Mutations in a minibinder against a cyanobacterial SWIM-type domain protein

The binder covers a mixed surface on its target, a SWIM-type domain-containing protein from Cyanophyceae. Aromatic and aliphatic side chains lie alongside an arginine-bearing helix and a second helix rich in glutamate. All structures here are computed, and every statement about binding is a prediction drawn from a modeled interface, not a measurement.

Target sequence: MSNNYFFSVRAAERITSKKVKRVSLWRNGAVLVHFKDGKINTVDPLDFQRDFVDFRQQKSREILLRRITKTLYACKSAVHEKVYSVVVEPDGLRCNCKDWEIQLEEELQRPCCKHCYAVLRDLGCSSLQDYLKMPF

Starting binder, 84 residues: DLEEIYARYIRKAVRRYRKSGGDDPEAAFELVFKNPTFRGLRRLRRALREAHAAGRVTEREFRAFSQLIVSEMANFIDDDDDDQ

Co-folded model of the target and the binder:
Amino acid sequence: MSNNYFFSVRAAERITSKKVKRVSLWRNGAVLVHFKDGKINTVDPLDFQRDFVDFRQQKSREILLRRITKTLYACKSAVHEKVYSVVVEPDGLRCNCKDWEIQLEEELQRPCCKHCYAVLRDLGCSSLQDYLKMPF
Amino acid sequence: DLEEIYARYIRKAVRRYRKSGGDDPEAAFELVFKNPTFRGLRRLRRALREAHAAGRVTEREFRAFSQLIVSEMANFIDDDDDDQ
């Protein structure tokens, strides 16, 4: 529960449906959400972990894919010109987007960005865990 | 030297944080830089890690500053700002 990448103002706003000033971690592991109206509530850290996945899964629906090889996808948003790549490997997926790189740099166990979720769906999986459990 | 610039930003934030009694990490950061970019935040994160590894910031300071920097990077990602 020490990974700060889950605990953003934007995530707290999605979870609570209220305008958020800041999010802070309390010393007992609780997550405090400070609302712009001055109120403070605790929020379950598992809600942030769930939101992290849900948000990326939802945004993955906007990603256009082109499968270049068995292991390589070209990925882009309909809105932006930049093309990203996802490499499919036996032990996981790799992407060259900023989100995937930050997840790796911040030491999340199973980095998975919106591009990776789009590729997983094309492979018939709903999660990276589903992919990793598949027999080869 | 960009690494030294961001090391100075960390030192300034630490000084302001300690002067405030360790209660307001947001104010310490606002005085360090006003208009962050995603790339600047990544460099600041690296400088913070280096300062922590060298013993120049406490564990409490490292956690407080990590929360602000990493949370702000997450906001850039959530806003889908690919023009960084």
């Amino acid at each position: 529960m020490s990974n700060n990448y889950f605990f953003s103002v934007r995530a707290a706003e999605r979870i609570t449906s209220k305008k958020v000033k800041r999010v802070s971690l309390w010393r007992n592991g609780a997550v405090l959400v400070h609302f712009k109206d001055g109120k403070i509530n605790t929020v379950d850290p598992l809600d942030f972990q769930r939101d992290f996945v849900d948000f990326r899964q939802q945004k993955s629906r906007e990603i256009l894919l082109r499968r270049i090889t068995k292991t390589l996808y070209a990925c882009k948003s309909a809105v932006h010109e930049k093309v990203y790549s996802v490499v499919v490997e036996p032990d996981g997926l790799r992407c060259n987007c900023k989100d995937w790189e930050i997840q790796l740099e911040e030491e999340l166990q199973r980095p998975c960005c919106k591009h990776c979720y789009a590729v997983l769906r094309d492979l018939g999986c709903s999660s990276l865990q589903d992919y990793l459990k598949m027999p080869f | 030297d960009l690494e030294e610039i961001y090391a100075r930003y960390i030192r300034k934030a630490v000084r302001r944080y300690r002067k405030s009694g360790g209660d307001d990490p947001e104010a310490a950061f606002e005085l360090v830089f006003k208009n962050p970019t995603f790339r600047g935040l990544r460099r600041l994160r690296r400088a913070l890690r280096e300062a922590h590894a060298a013993g120049r910031v406490t564990e409490r300071e490292f956690r407080a500053f990590s929360q602000l920097i990493v949370s702000e990077m997450a906001n850039f990602i959530d806003d889908d700002d690919d023009d960084q």

Binder helix 4 runs across target L25, Y5, I102 and R10, while the arginines of helix 3 face target E101, E105 and E106. Each round mutates the current lead, initially the starting binder, and only predicted improvements are carried forward.

Round 1. D80E lengthens a binder loop aspartate that forms a salt bridge with target K114. Predicted binding is essentially unchanged. The glutamate only grazes target H80, Y84 and K98, so the lost bridge probably contributes little.

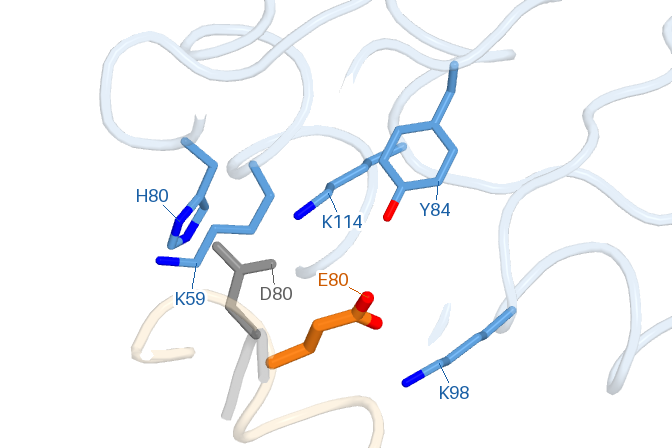
D80E, with the old side chain in gray, the new one in orange, and target K59, H80, Y84, K98 and K114 in blue. Each close-up shows one of several predicted models, with close polar atoms joined by dashes; the description keeps to bonds found in a majority of the models.

Round 2. M73I replaces a helix 4 methionine resting against target I102. The mutant is predicted to bind more tightly and becomes the current lead. Isoleucine keeps the same partner, although binder N75 and D78 lose their packing with target R10 and F55, respectively. A less flexible side chain may make the hydrophobic contact at a lower entropic cost.

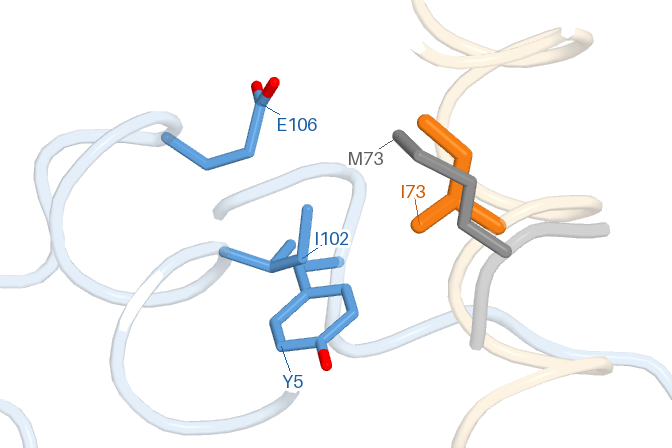
M73I beside target Y5, I102 and E106.

Round 3. E26F puts an aromatic ring in place of the helix 2 glutamate paired with target R22. The predicted effect is neutral. Phenylalanine hardly reaches R22, suggesting that this ion pair is dispensable.

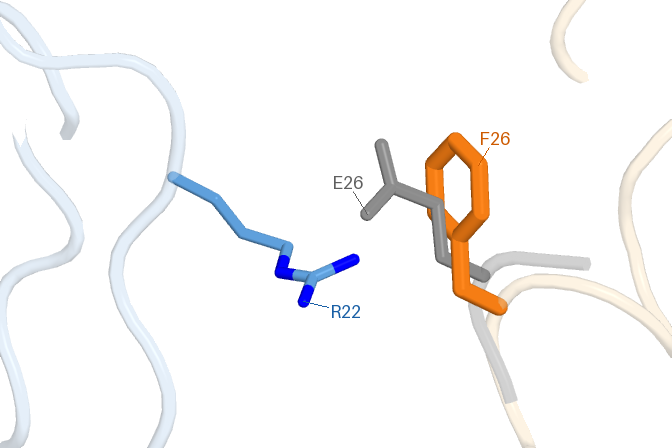
E26F and target R22.

Round 4. Q67F changes a helix 4 glutamine that touches target L25 and hydrogen-bonds to the V23 backbone. This mutation is expected to help, and it joins M73I in the current lead. The ring nestles among target N4, F7, V23, S24 and L25, while binder A74 and N75 gain contact with target S8. Covering this partly hydrophobic patch likely outweighs the lost hydrogen bond.

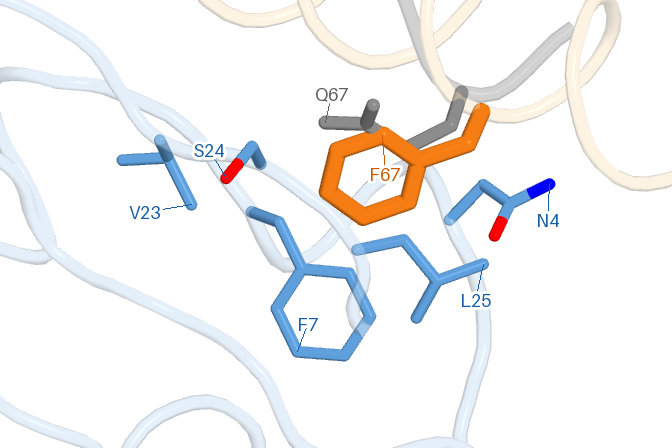
Q67F with target N4, F7, V23, S24 and L25.

Round 5. D79S removes a helix 4 carboxylate that pairs with target R10. The prediction hardly moves. Serine only brushes R10, so that salt bridge appears optional.

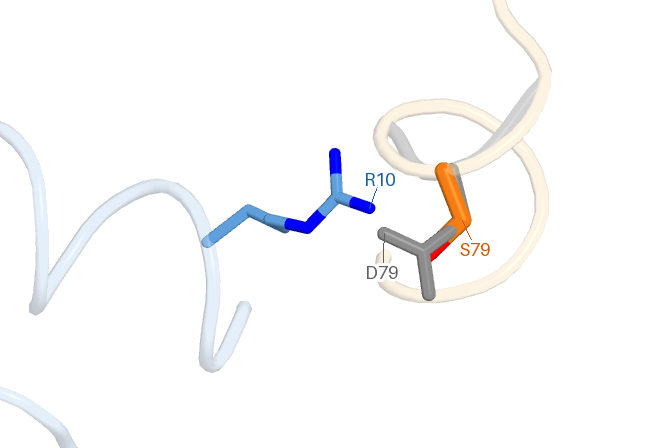
D79S and target R10.

Round 6. N75D adds a charge where helix 4 meets target S8 and V9 and hydrogen-bonds to the V9 backbone. It is expected neither to help nor to hurt. Aspartate keeps these contacts and adds a bond to the target R10 backbone. Binder D79, D81 and D82 also gain contacts as A74 leaves target S8, showing that added contacts need not improve a prediction.

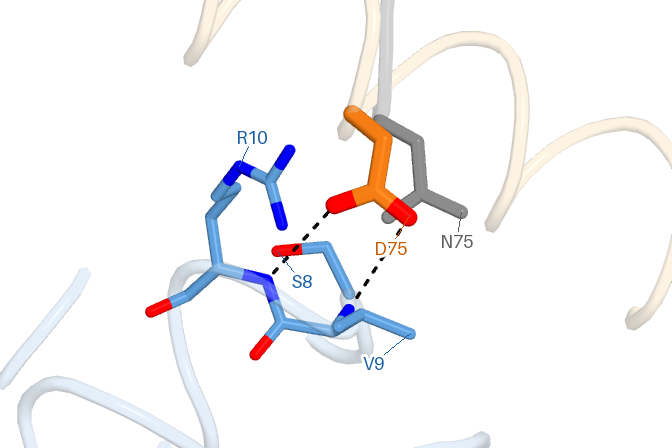
N75D beside target S8, V9 and R10.

Round 7. V70L enlarges a helix 4 valine seated against target N4, Y5 and E106. The variant is predicted to bind more weakly, so valine stays. Leucine retains N4 and E106 but loses Y5, and gains elsewhere, including a bridge from binder R46 to target E105, do not compensate. The site seems to suit valine's compact shape.

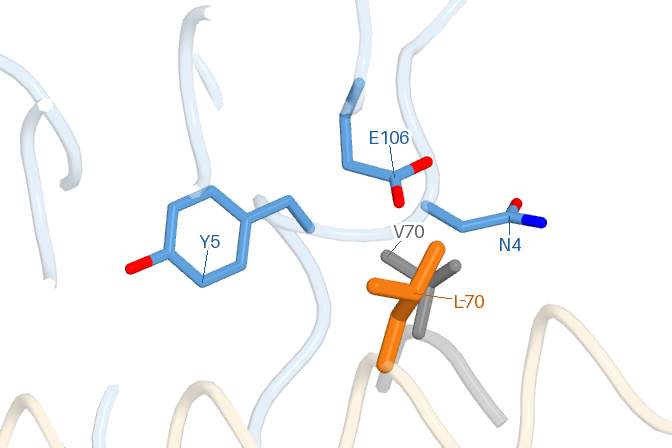
V70L with target N4, Y5 and E106.

Round 8. I77V shortens a helix 4 isoleucine touching target Y5, K98 and D99. Predicted binding stays about level. Valine gives up K98 but holds Y5 and D99, which may be the contacts that matter here.

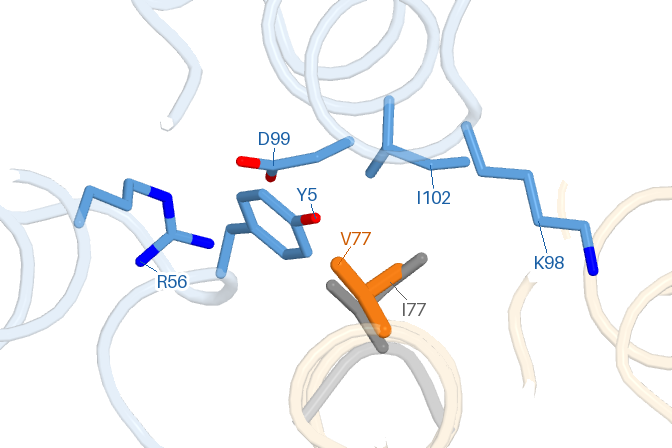
I77V among target Y5, R56, K98, D99 and I102.

Round 9. R49K replaces a helix 3 arginine that pairs with target E106 and hydrogen-bonds to the E105 backbone. No appreciable change is predicted. Lysine keeps only the backbone bond, perhaps sufficient because binder R45 still balances E106.

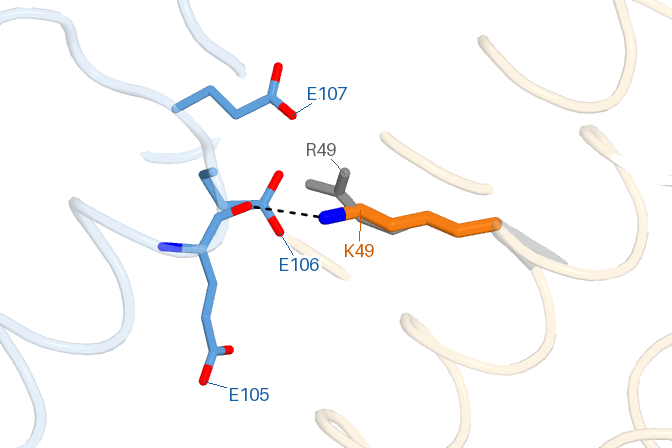
R49K near target E105, E106 and E107.

Round 10. N75D and D79S together alter the asparagine on target S8 and V9 and the aspartate paired with R10. Their predicted effect is neutral. Binder D75 again adds a bond to the R10 backbone, and S79 leans on R10. Combining them reveals no synergy.

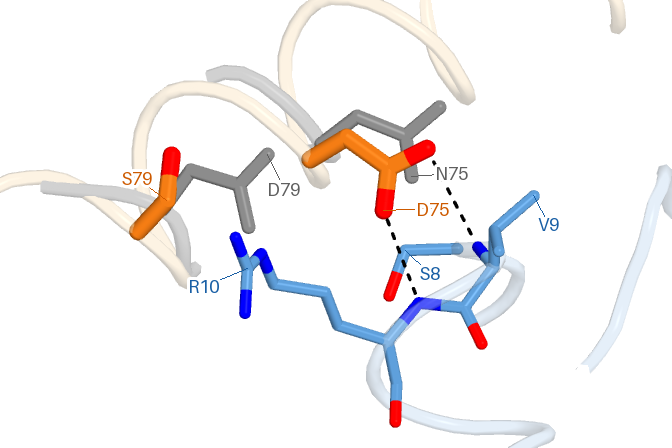
N75D and D79S with target S8, V9 and R10.

Round 11. E26Q neutralizes the glutamate that lies against target R22 and forms a salt bridge with it. The mutant is predicted to bind about as well as the current lead. Glutamine makes only glancing contact, again suggesting that this charge is unnecessary.

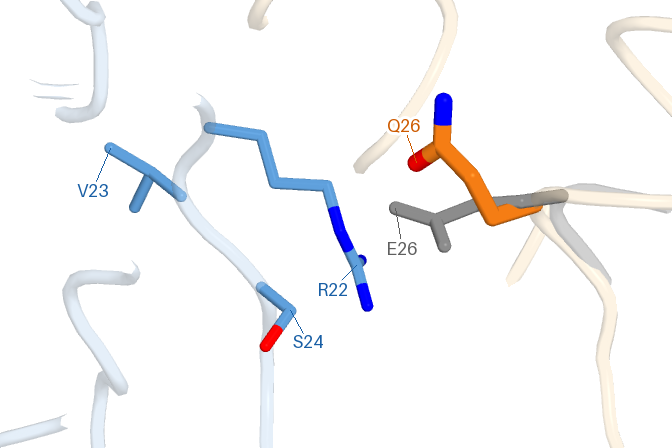
E26Q near target R22, V23 and S24.

Round 12. R45A truncates a helix 3 arginine paired with target E106. The predicted effect is negative, and the mutation is dropped. Alanine has no lasting contact with the target, making the missing salt bridge the likely cause.

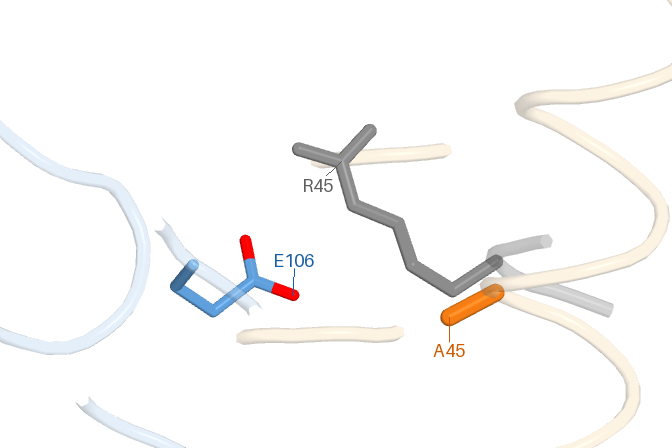
R45A and target E106.

Round 13. F67E and I73H replace the ring on the target patch around F7 and L25 and the isoleucine on target I102. The pair is expected to hurt severely and is discarded. The binder can no longer be placed reliably, so no new contacts can be assigned. Polar groups probably suit these hydrophobic contacts poorly, but neither mutation can be blamed individually.

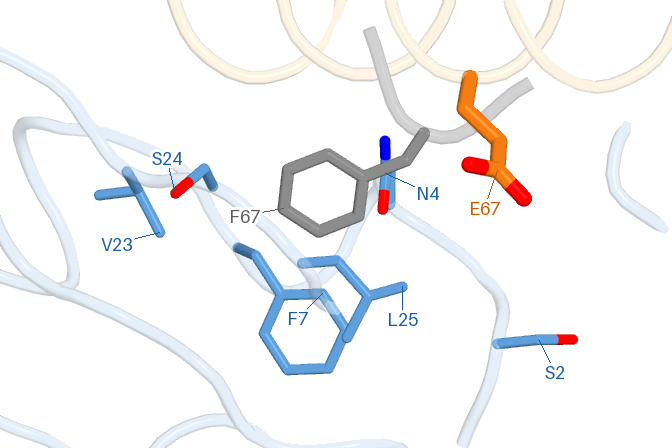
F67E with target S2, N4, F7, V23, S24 and L25.

Round 14. F38Y adds a hydroxyl to the helix 3 ring on target K98 and I102, while N75R replaces the asparagine on target S8 and V9. Together they leave predicted binding much the same. Tyrosine preserves the ring's contacts, whereas arginine loses the asparagine's and approaches the like-charged target R10. Both positions may be tolerant, though opposing effects could cancel.

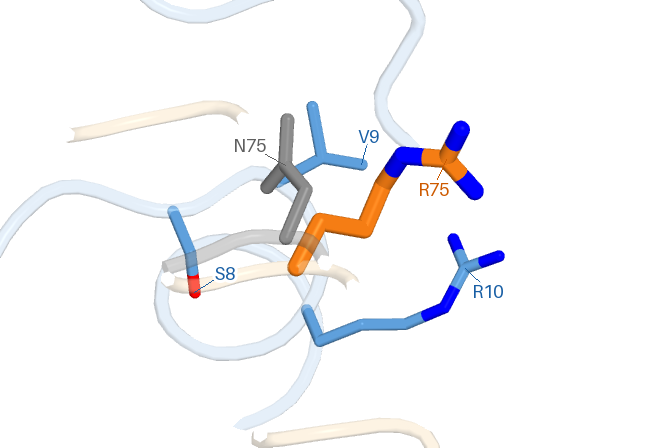
N75R beside target S8, V9 and R10.

Round 15. R42E reverses the charge of a helix 3 arginine that bridges target E101 and E105 and touches I102. Weaker binding is predicted, so arginine remains. Glutamate pairs with target K98 but sits near the acidic E101, and binder R49 and I73 lose their contacts with target E105 and I102, respectively. Repulsion and lost contacts probably outweigh the new pairings, including binder R45 with target E105.

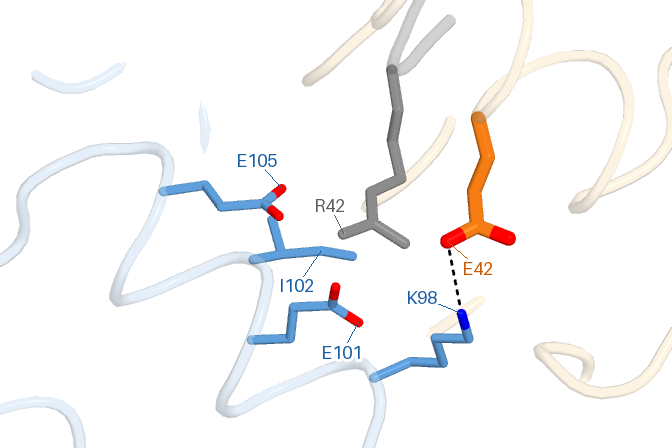
R42E with target K98, E101, I102 and E105.

Round 16. R45Y substitutes tyrosine for the arginine bridging to target E106. It is expected to hurt and is not kept. Tyrosine touches and hydrogen-bonds to E106, but binder R49 loses its bonds to target E105 and E106, and I73 leaves target I102. Taken with R45A, this suggests that position 45 needs its positive charge.

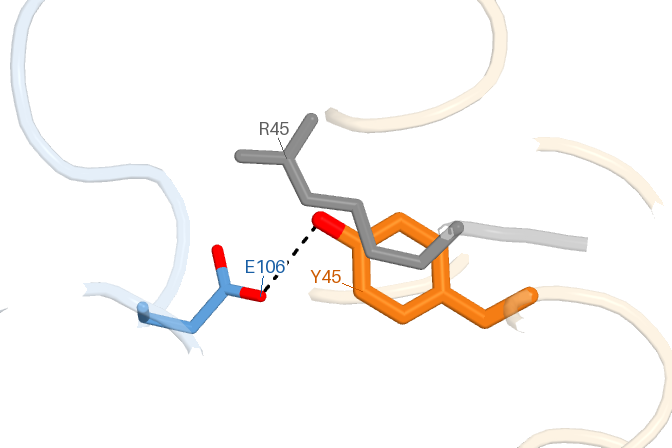
R45Y and target E106.

Round 17. E26Q, at the glutamate paired with target R22, is combined with D82T, at a loop aspartate that skims target H80 and K114. The predicted effect is positive, and both enter the current lead. Binder Q26 rests on target R22, T82 settles against K98, and D80 hydrogen-bonds to H80. Meanwhile, binder A74 and N75 lose packing around target S8, and R42 nears the like-charged K98. Since E26Q alone is neutral, the gain plausibly comes from D82T, either by itself or in concert with E26Q.

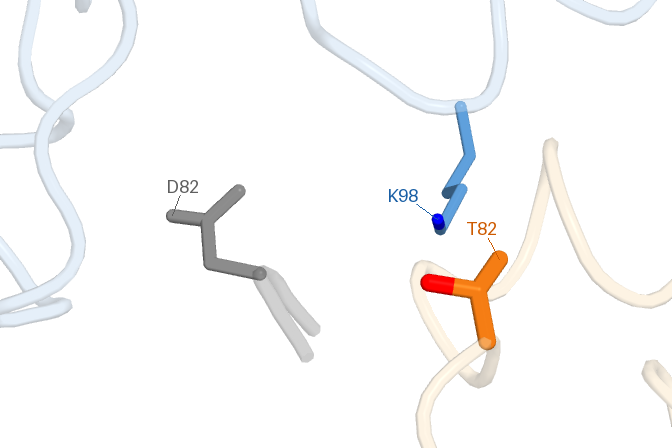
D82T and target K98, with the old binder superposed on the new pose.

The best design carries E26Q, Q67F, M73I and D82T. It has a confidently modeled interface and is predicted to bind far more tightly than the starting binder.

Final sequence: DLEEIYARYIRKAVRRYRKSGGDDPQAAFELVFKNPTFRGLRRLRRALREAHAAGRVTEREFRAFSFLIVSEIANFIDDDDTDQ

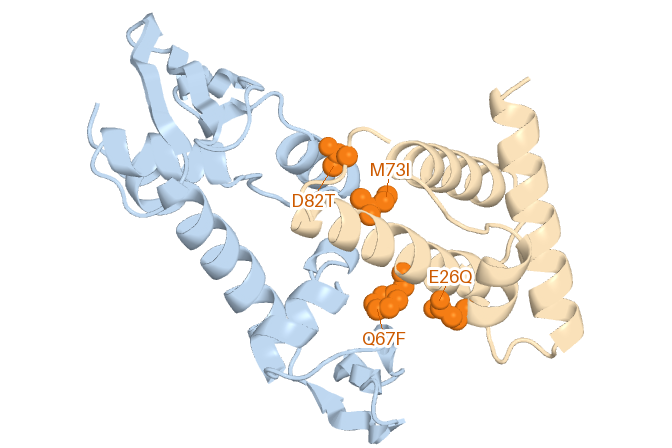
The final complex, with the target in pale blue, the binder in pale orange, and side chains that differ from the start as orange spheres.

The predictions favor a hydrophobic face on binder helix 4: phenylalanine at 67 for the target patch around F7, V23 and L25, compact valine at 70 against target Y5, and isoleucine at 73 against target I102. Either isoleucine or valine serves at 77. On helix 3, they favor arginines at 42 and 45, facing target E101, E105 and E106. Threonine at 82 is favored at least alongside glutamine at 26. Binder positions 26, 49, 75, 79 and 80 tolerate the substitutions tried, while D78, paired with target R14, remains untested. The changes to avoid are leucine at 70, an acid at 42, loss of the charge at 45, and polar replacements at 67 and 73 together.